# Nanobody edits against a ferric uptake regulator family protein

The target is a ferric uptake regulator family protein from *Priestia koreensis*.

Target sequence: MLKTKYLTYLKEKGCNCTPQRTMILSYLNDYGDTFISLRTMMKNIKKQNPHITYRTVQRNIYLFVEIGLLTTMIINGQEGFRLNL

Starting nanobody, numbered sequentially: QVQLQESGGGLVQAGGSLRLSCAGSGRTSRFFEEAWFRQAPGKEREFVSSILVYTGTTVYRDSVKGRFTIARDNAANAVYLQMNSLKPEDTAVYYCAAEDIITDKIYWGQGTQVTVSS

The predicted pose of the binder on its target:
Amino acid sequence: MLKTKYLTYLKEKGCNCTPQRTMILSYLNDYGDTFISLRTMMKNIKKQNPHITYRTVQRNIYLFVEIGLLTTMIINGQEGFRLNL
Amino acid sequence: QVQLQESGGGLVQAGGSLRLSCAGSGRTSRFFEEAWFRQAPGKEREFVSSILVYTGTTVYRDSVKGRFTIARDNAANAVYLQMNSLKPEDTAVYYCAAEDIITDKIYWGQGTQVTVSS
């Protein structure tokens, strides 16, 4: 279940709370403090959203980093992402 | 506001080279993707090349692969298109474009003419 604070933060940064953004944030929220790769995120998202594109997810992930919703770290040469709490 | 300005166009003989530059001015914008398009007289504007700002990933139209190279200078916040082995069919007005990561707005430059003579 996605916390209201993340949706409020999107609106404060001038970003629409689209169904795609809400869905991506919900998956990230389920991982808690774990950094996950874009590749792993795509595998899970496509299970229930088979028409979503890699570009759509990638664009929104970097948007979330840019506005401060996500932090990123390189782990074993692979970029990972996690919600800022 | 963002303003894009192309430079480096001109007249060149077939087989020659040109380097196009695109620089932004005005308020700083955060781009997700930057691209070059071109339009020949009487034709639709067509994609030439793009680069993703966050990853450096590049894409090229098939007809320019191996001849054109897109590159970004992050410090200068500028994008370049190196055009080698130019052909008369490359003659067009070349436009740079950039997509704002926050707003999805696409900014376009005013274009620079490239003319390749036989």

All structures and binding effects are predictions from computer-modelled interfaces, not measurements.

## The target's Arg55–Glu66 face

The first mutant is Phe32→Leu + Tyr54→Leu. In the starting design, the initial reference, CDR1 Phe32 rests against target Arg55 and Arg59, while CDR2 Tyr54 lies on target Tyr62 and hydrogen-bonds to Glu66. Predicted affinity after these edits is greatly reduced. No reliable binding mode emerges, perhaps because leucine lacks the flat ring that suits arginine and tyrosine partners.

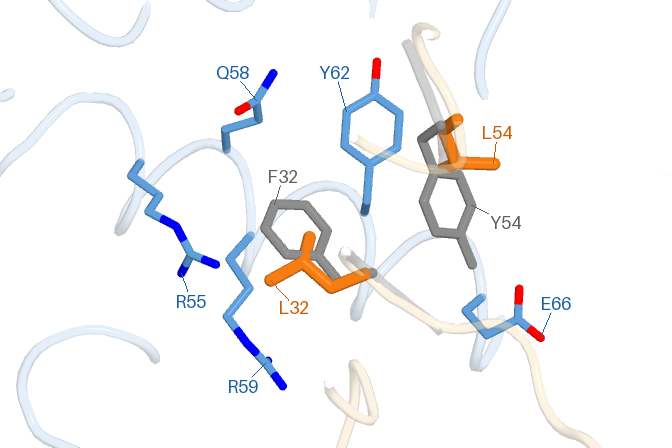
Phe32→Leu + Tyr54→Leu overlaid on the reference pose near target Arg55, Arg59, Tyr62 and Glu66, with old side chains gray, new ones orange and target residues blue. Here and below, any dashes link polar atoms that lie close in one sampled model; the description keeps to bonds found in a majority of the models.

Phe32→Leu + Glu33→Asp + Tyr54→Ser alters the same two aromatics and CDR1 Glu33, which forms a salt bridge with target Arg55. Here, modelled binding gets much worse. The nanobody has no dependable placement. Aspartate keeps the charge with less reach, but its effect cannot be separated from the loss of both rings.

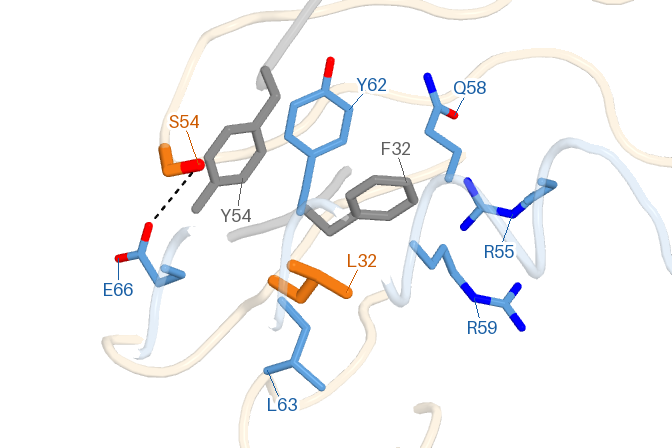
Phe32→Leu and Tyr54→Ser near target Arg55, Arg59, Tyr62 and Glu66.

In Arg30→His + Tyr54→Lys + Ile101→Leu, Tyr54 changes alongside CDR1 Arg30, which pairs with target Glu66, and CDR3 Ile101. That isoleucine contacts target Arg59, Tyr62 and Leu63, and its backbone hydrogen-bonds to Arg59. Computed affinity shows a steep decline from the reference. The pose is uncertain, and altered charge, ring loss or different branching could each contribute.

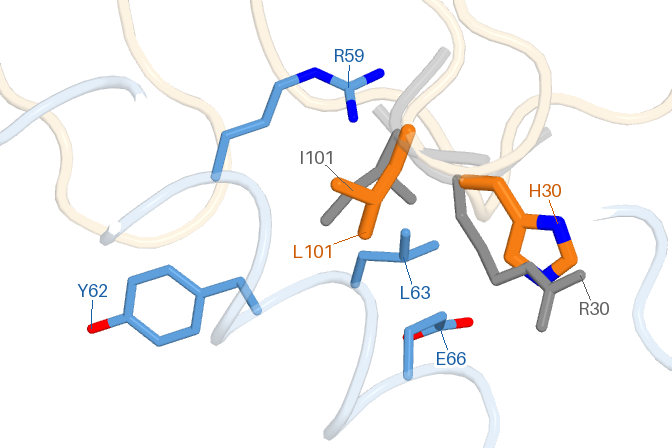
Ile101→Leu and Arg30→His near target Arg59, Tyr62, Leu63 and Glu66.

## CDR2 and CDR3 around target Tyr62 and Leu63

Tyr54→Trp + Ile102→Lys enlarges the CDR2 ring and replaces a CDR3 residue nestled against target Leu63 and Ile67. Introducing the pair is expected to lower binding. Trp54 touches target Tyr62, Val65 and Glu66 without the hydrogen bond. Lys102 contacts target Cys15 and Leu63 and hydrogen-bonds to the Lys13 backbone and, through its own backbone, to Arg21. However, binder Asp100 and Ile101 lose their backbone bonds to target Arg59, and Arg30 its packing against Glu66, suggesting that the larger residues unsettle their neighbours.

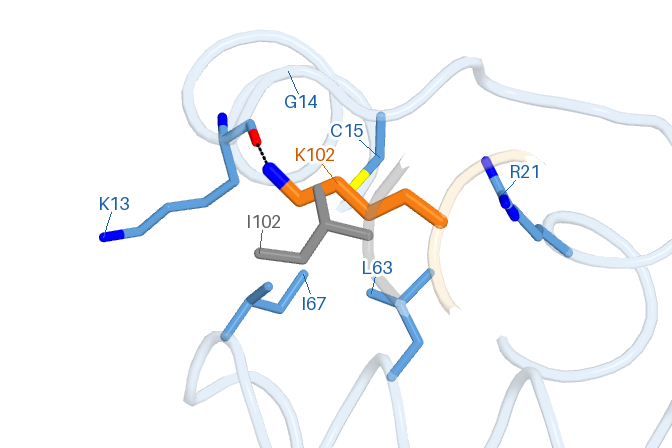
Ile102→Lys among target Lys13, Cys15, Arg21, Leu63 and Ile67.

Leu52→Phe + Asp104→Tyr changes CDR2 Leu52, which grazes target Gln58, and CDR3 Asp104, a salt-bridge partner of target Arg59. The predicted outcome is a large loss of affinity. No convincing complex forms; the added bulk may be hard to accommodate at either site.

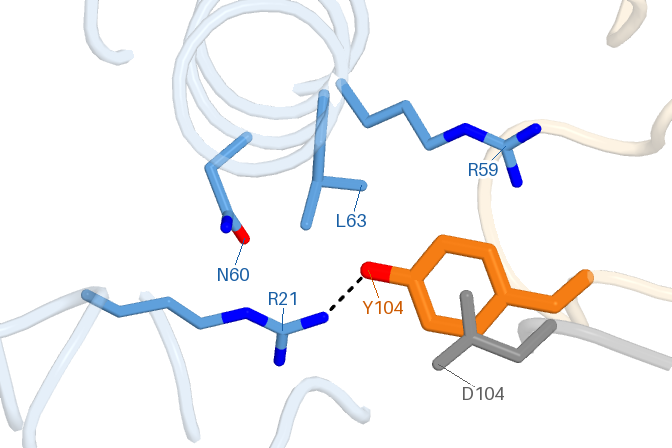
Asp104→Tyr near target Arg21, Arg59, Asn60 and Leu63.

Leu52→Ile + Ile102→Asn revisits the light contact with target Gln58 and the hydrophobic contact with Leu63 and Ile67. Per the model, it probably enhances recognition, and it becomes the reference. Ile52 makes no persistent contact. Asn102 sits against target Cys15 and Leu63, hydrogen-bonds to the Gly14 backbone, and engages Arg21 through both side chain and backbone. Binder Asp104 gains packing against target Arg59, while Asp100 loses its bond there. A compact amide, able to donate and accept hydrogen bonds, plausibly suits this polar niche, although the edits are not tested separately.

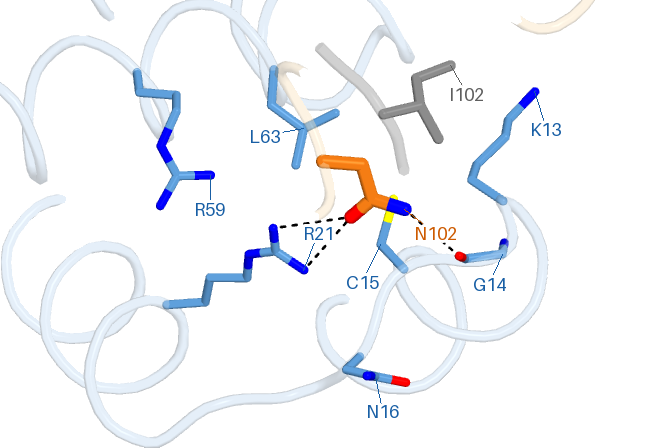
Ile102→Asn among target Gly14, Cys15, Arg21 and Leu63.

Phe32→Thr + Ile101→Asn replaces binder residues that now cover target Arg55, Gln58 and Arg59, and Tyr62 and Leu63, respectively. Predicted affinity is sharply reduced. The complex cannot be placed reliably, possibly because small polar side chains leave these surfaces poorly covered.

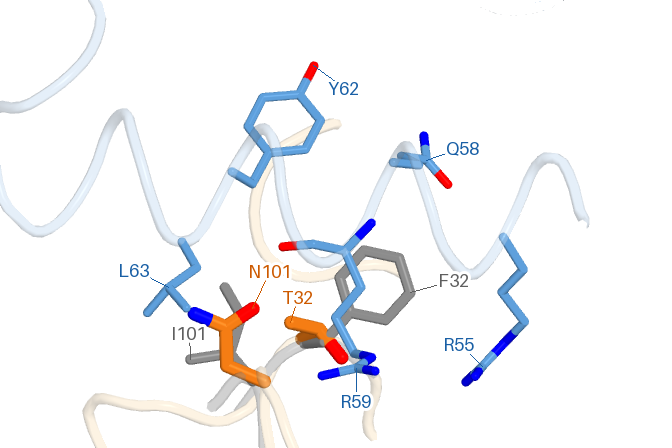
Ile101→Asn and Phe32→Thr overlaid on the reference pose near target Arg55, Arg59, Tyr62 and Leu63.

Arg30→Tyr + Asn102→Leu changes the partner of target Glu66 and the amide bonded to target Gly14 and Arg21. For this mutant, computed binding gets far worse. Tyr30 touches Glu66 without a salt bridge, and Leu102 only brushes target Arg21, Arg59, Leu63 and Ile67. The lost polar interactions likely outweigh the restored bond from the binder's Asp100 backbone to Arg59.

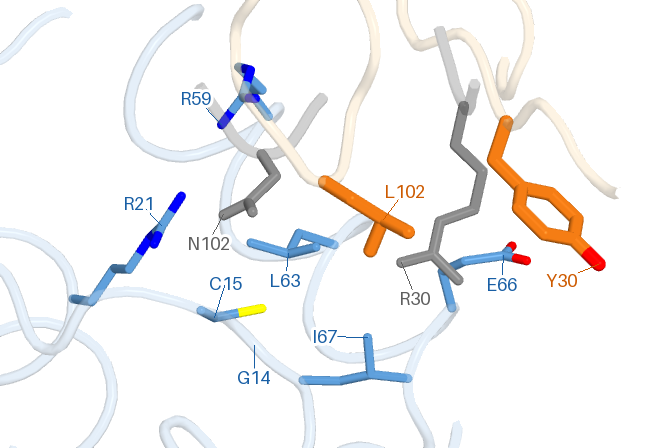
Asn102→Leu and Arg30→Tyr near target Gly14, Arg21, Leu63 and Glu66.

## Target Arg55, Arg59 and their neighbours

Phe32→Gln + Thr55→Tyr alters the ring over the target arginines and CDR2 Thr55, which leans on target Tyr62. Modelled affinity falls far below the reference. With no trustworthy pose, ring loss at 32 and crowding at 55 both remain possible causes.

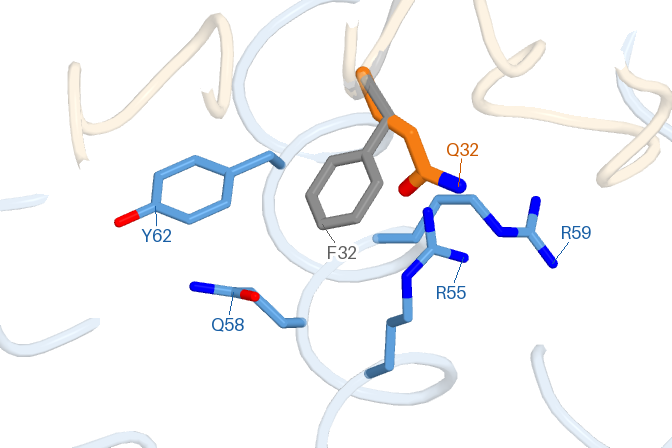
Phe32→Gln overlaid on the reference pose near target Arg55, Gln58, Arg59 and Tyr62.

Phe32→Pro + Asp104→Asn replaces the same ring and the acid that touches and pairs with target Arg59. Introducing these edits is predicted to lower binding substantially. No clear binding mode results. Proline removes the aromatic face and may distort CDR1, while the contribution of Asn104 is unknown.

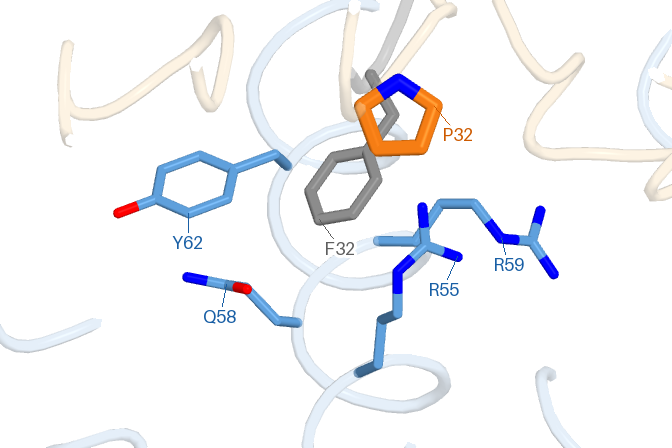
Phe32→Pro overlaid on the reference pose near target Arg55, Gln58, Arg59 and Tyr62.

Glu34→Val + Ile52→Leu + Asp104→Gly changes CDR1 Glu34 and CDR2 Ile52, neither in steady contact with the target, along with that same partner of Arg59. The prediction is a gain of affinity, and all three edits enter the reference. Val34 stays out of contact, Leu52 skims target Arg55 and Gln58, and Gly104 hardly meets Arg59. The binder's Asn102 backbone gains a hydrogen bond to Arg59. Glycine may let CDR3 settle differently, but no edit can be credited alone. The Asp104 salt bridge is evidently dispensable here.

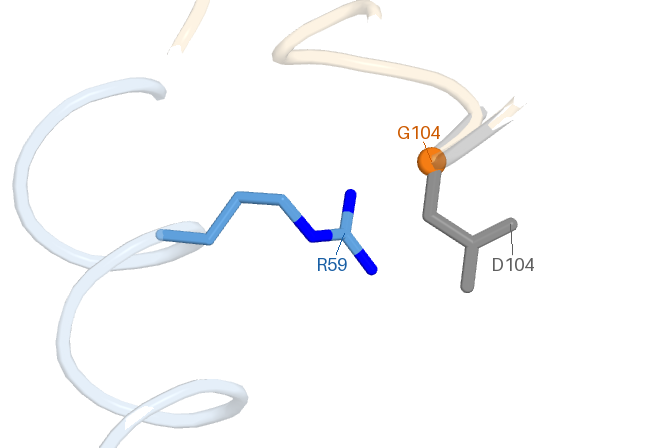
Asp104→Gly beside target Arg59.

Glu33→Gln + Thr55→Leu alters the salt bridge to target Arg55 and the small contact with target Tyr62. According to the model, recognition is probably severely impaired. Gln33 still hydrogen-bonds to Arg55, Leu55 still meets Tyr62, and binder Arg30 gains a salt bridge to target Glu66. A neutral hydrogen bond may be a poor substitute for the charge pair, though the larger Leu55 could also be responsible.

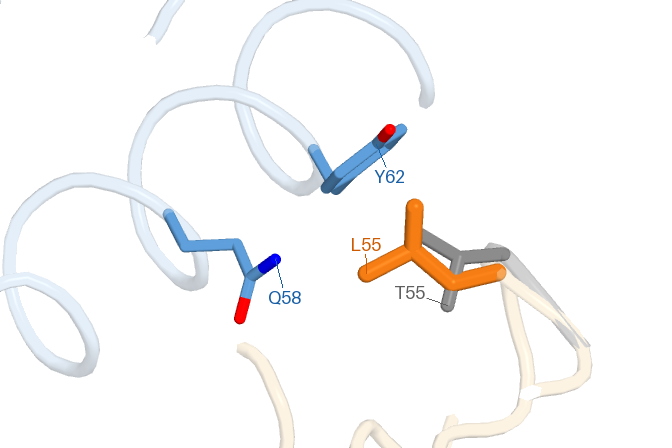
Thr55→Leu beside target Gln58 and Tyr62.

Asn102→Tyr + Thr103→Arg changes the hydrogen-bonding amide and its CDR3 neighbour, which grazes target Arg59. Expected affinity is greatly reduced. Tyr102 retains contact with target Cys15 and Leu63 and the backbone bond to Arg21, but the other hydrogen bonds at this position disappear. Arg103 brings positive charge near Arg59 with little contact. Both changes plausibly hurt, despite a salt bridge gained between binder Arg30 and target Glu66.

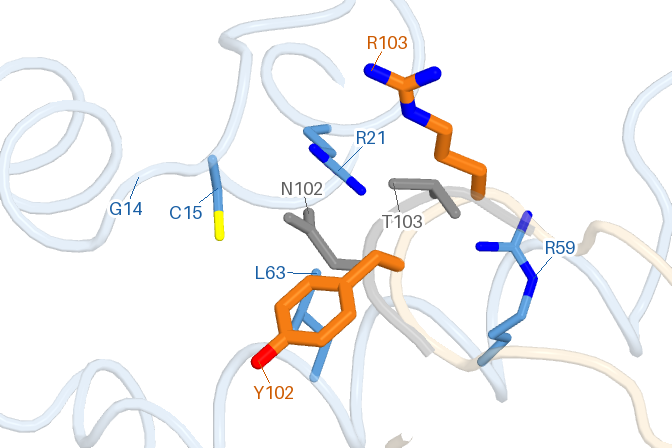
Asn102→Tyr + Thr103→Arg near target Gly14, Cys15, Arg21, Arg59 and Leu63.

## The target's Glu66 edge and arginine pair

Tyr54→His + Lys105→Glu replaces the ring that contacts target Tyr62 and hydrogen-bonds to Glu66, plus a CDR3 lysine with no lasting contact. Predicted binding gets better, and this mutant becomes the reference. His54 keeps the Tyr62 contact but releases Glu66, which now forms a salt bridge with CDR1 Arg27 and a hydrogen bond with CDR1 Ser29. The smaller ring may make room for them. Glu105 makes no steady contact, although its charge could complement this basic face from a distance.

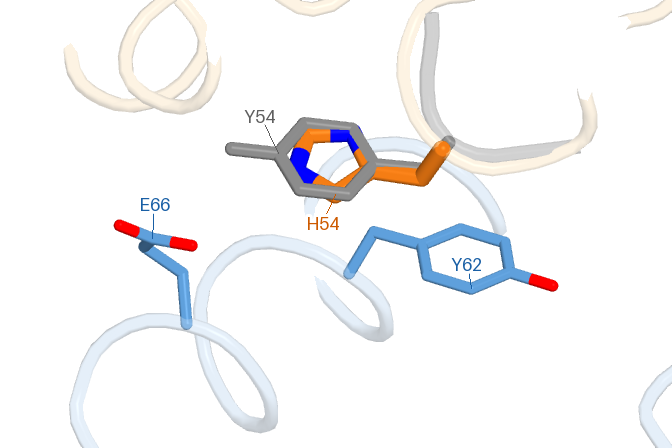
Tyr54→His beside target Tyr62 and Glu66.

Glu99→Tyr + Asp100→Gly changes two CDR3 acids: Glu99 bridges target Arg55 and Arg59, whereas Asp100 only brushes Arg59. Computed affinity drops steeply from the reference. The pose becomes unreliable, plausibly because the arginines lose a shared counter-charge, though added loop flexibility may also matter.

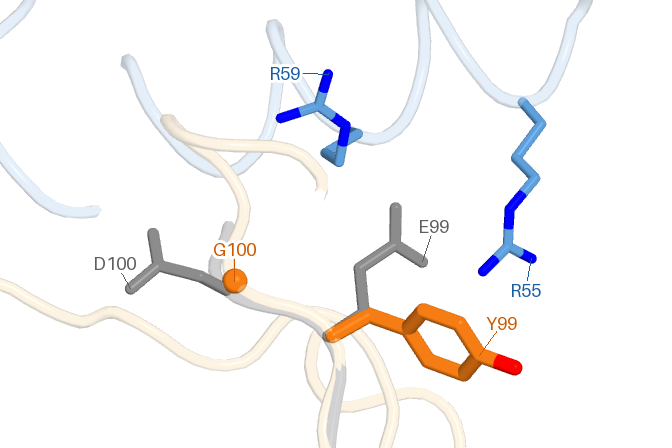
Glu99→Tyr + Asp100→Gly overlaid on the reference pose near target Arg55 and Arg59.

Glu33→Asn + Thr103→Gly replaces the CDR1 partner of target Arg55 and the threonine lightly touching target Arg59. Introducing them is expected to lower binding greatly. No credible placement is found. Asparagine lacks glutamate's charge and reach, a possible explanation that fits the other edits at 33, none of them tested alone.

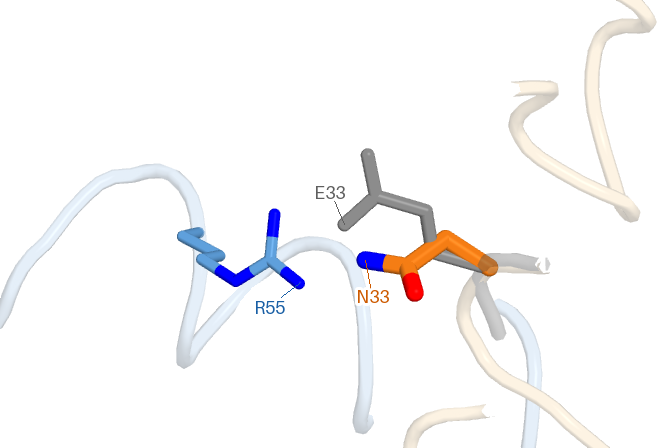
Glu33→Asn overlaid on the reference pose beside target Arg55.

## The whole interface

The best design carries Glu34→Val + Tyr54→His + Ile102→Asn + Asp104→Gly + Lys105→Glu, with Leu52 restored. It is predicted to bind far better than the start, through a confidently modelled interface.

Final sequence: QVQLQESGGGLVQAGGSLRLSCAGSGRTSRFFEVAWFRQAPGKEREFVSSILVHTGTTVYRDSVKGRFTIARDNAANAVYLQMNSLKPEDTAVYYCAAEDINTGEIYWGQGTQVTVSS

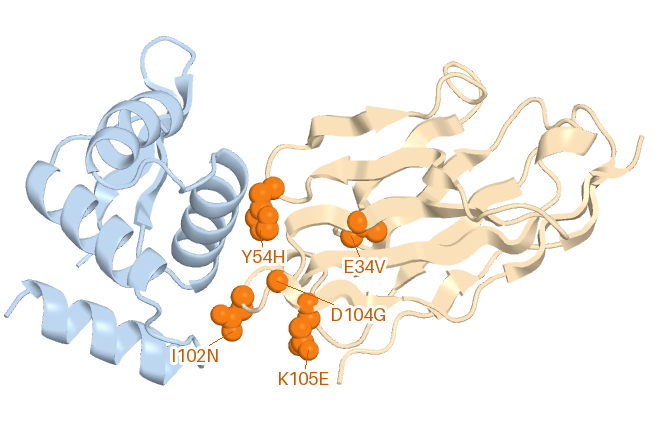
The final complex, with the target pale blue, the binder pale orange and side chains that differ from the start as orange spheres.

The predictions favor binder glutamates at 33 and 99 to meet target Arg55 and Arg59, with Phe32 lying across those arginines and Gln58. Target Tyr62 is best served by a compact ring at binder position 54, a small threonine at 55 and Ile101, which also covers Leu63. At 102, they favor asparagine, whose hydrogen bonds reach target Gly14, Arg21 and Arg59. Binder Arg27 and Ser29 supply polar partners for target Glu66, and glycine is acceptable at 104.

The predictions disfavor removing the rings at binder positions 32 or 54, shortening or neutralizing the key glutamates, adding bulk at 52, 55 or 104, and placing large or hydrophobic side chains at 102. Because every mutant combines edits, these preferences for individual positions remain inferences.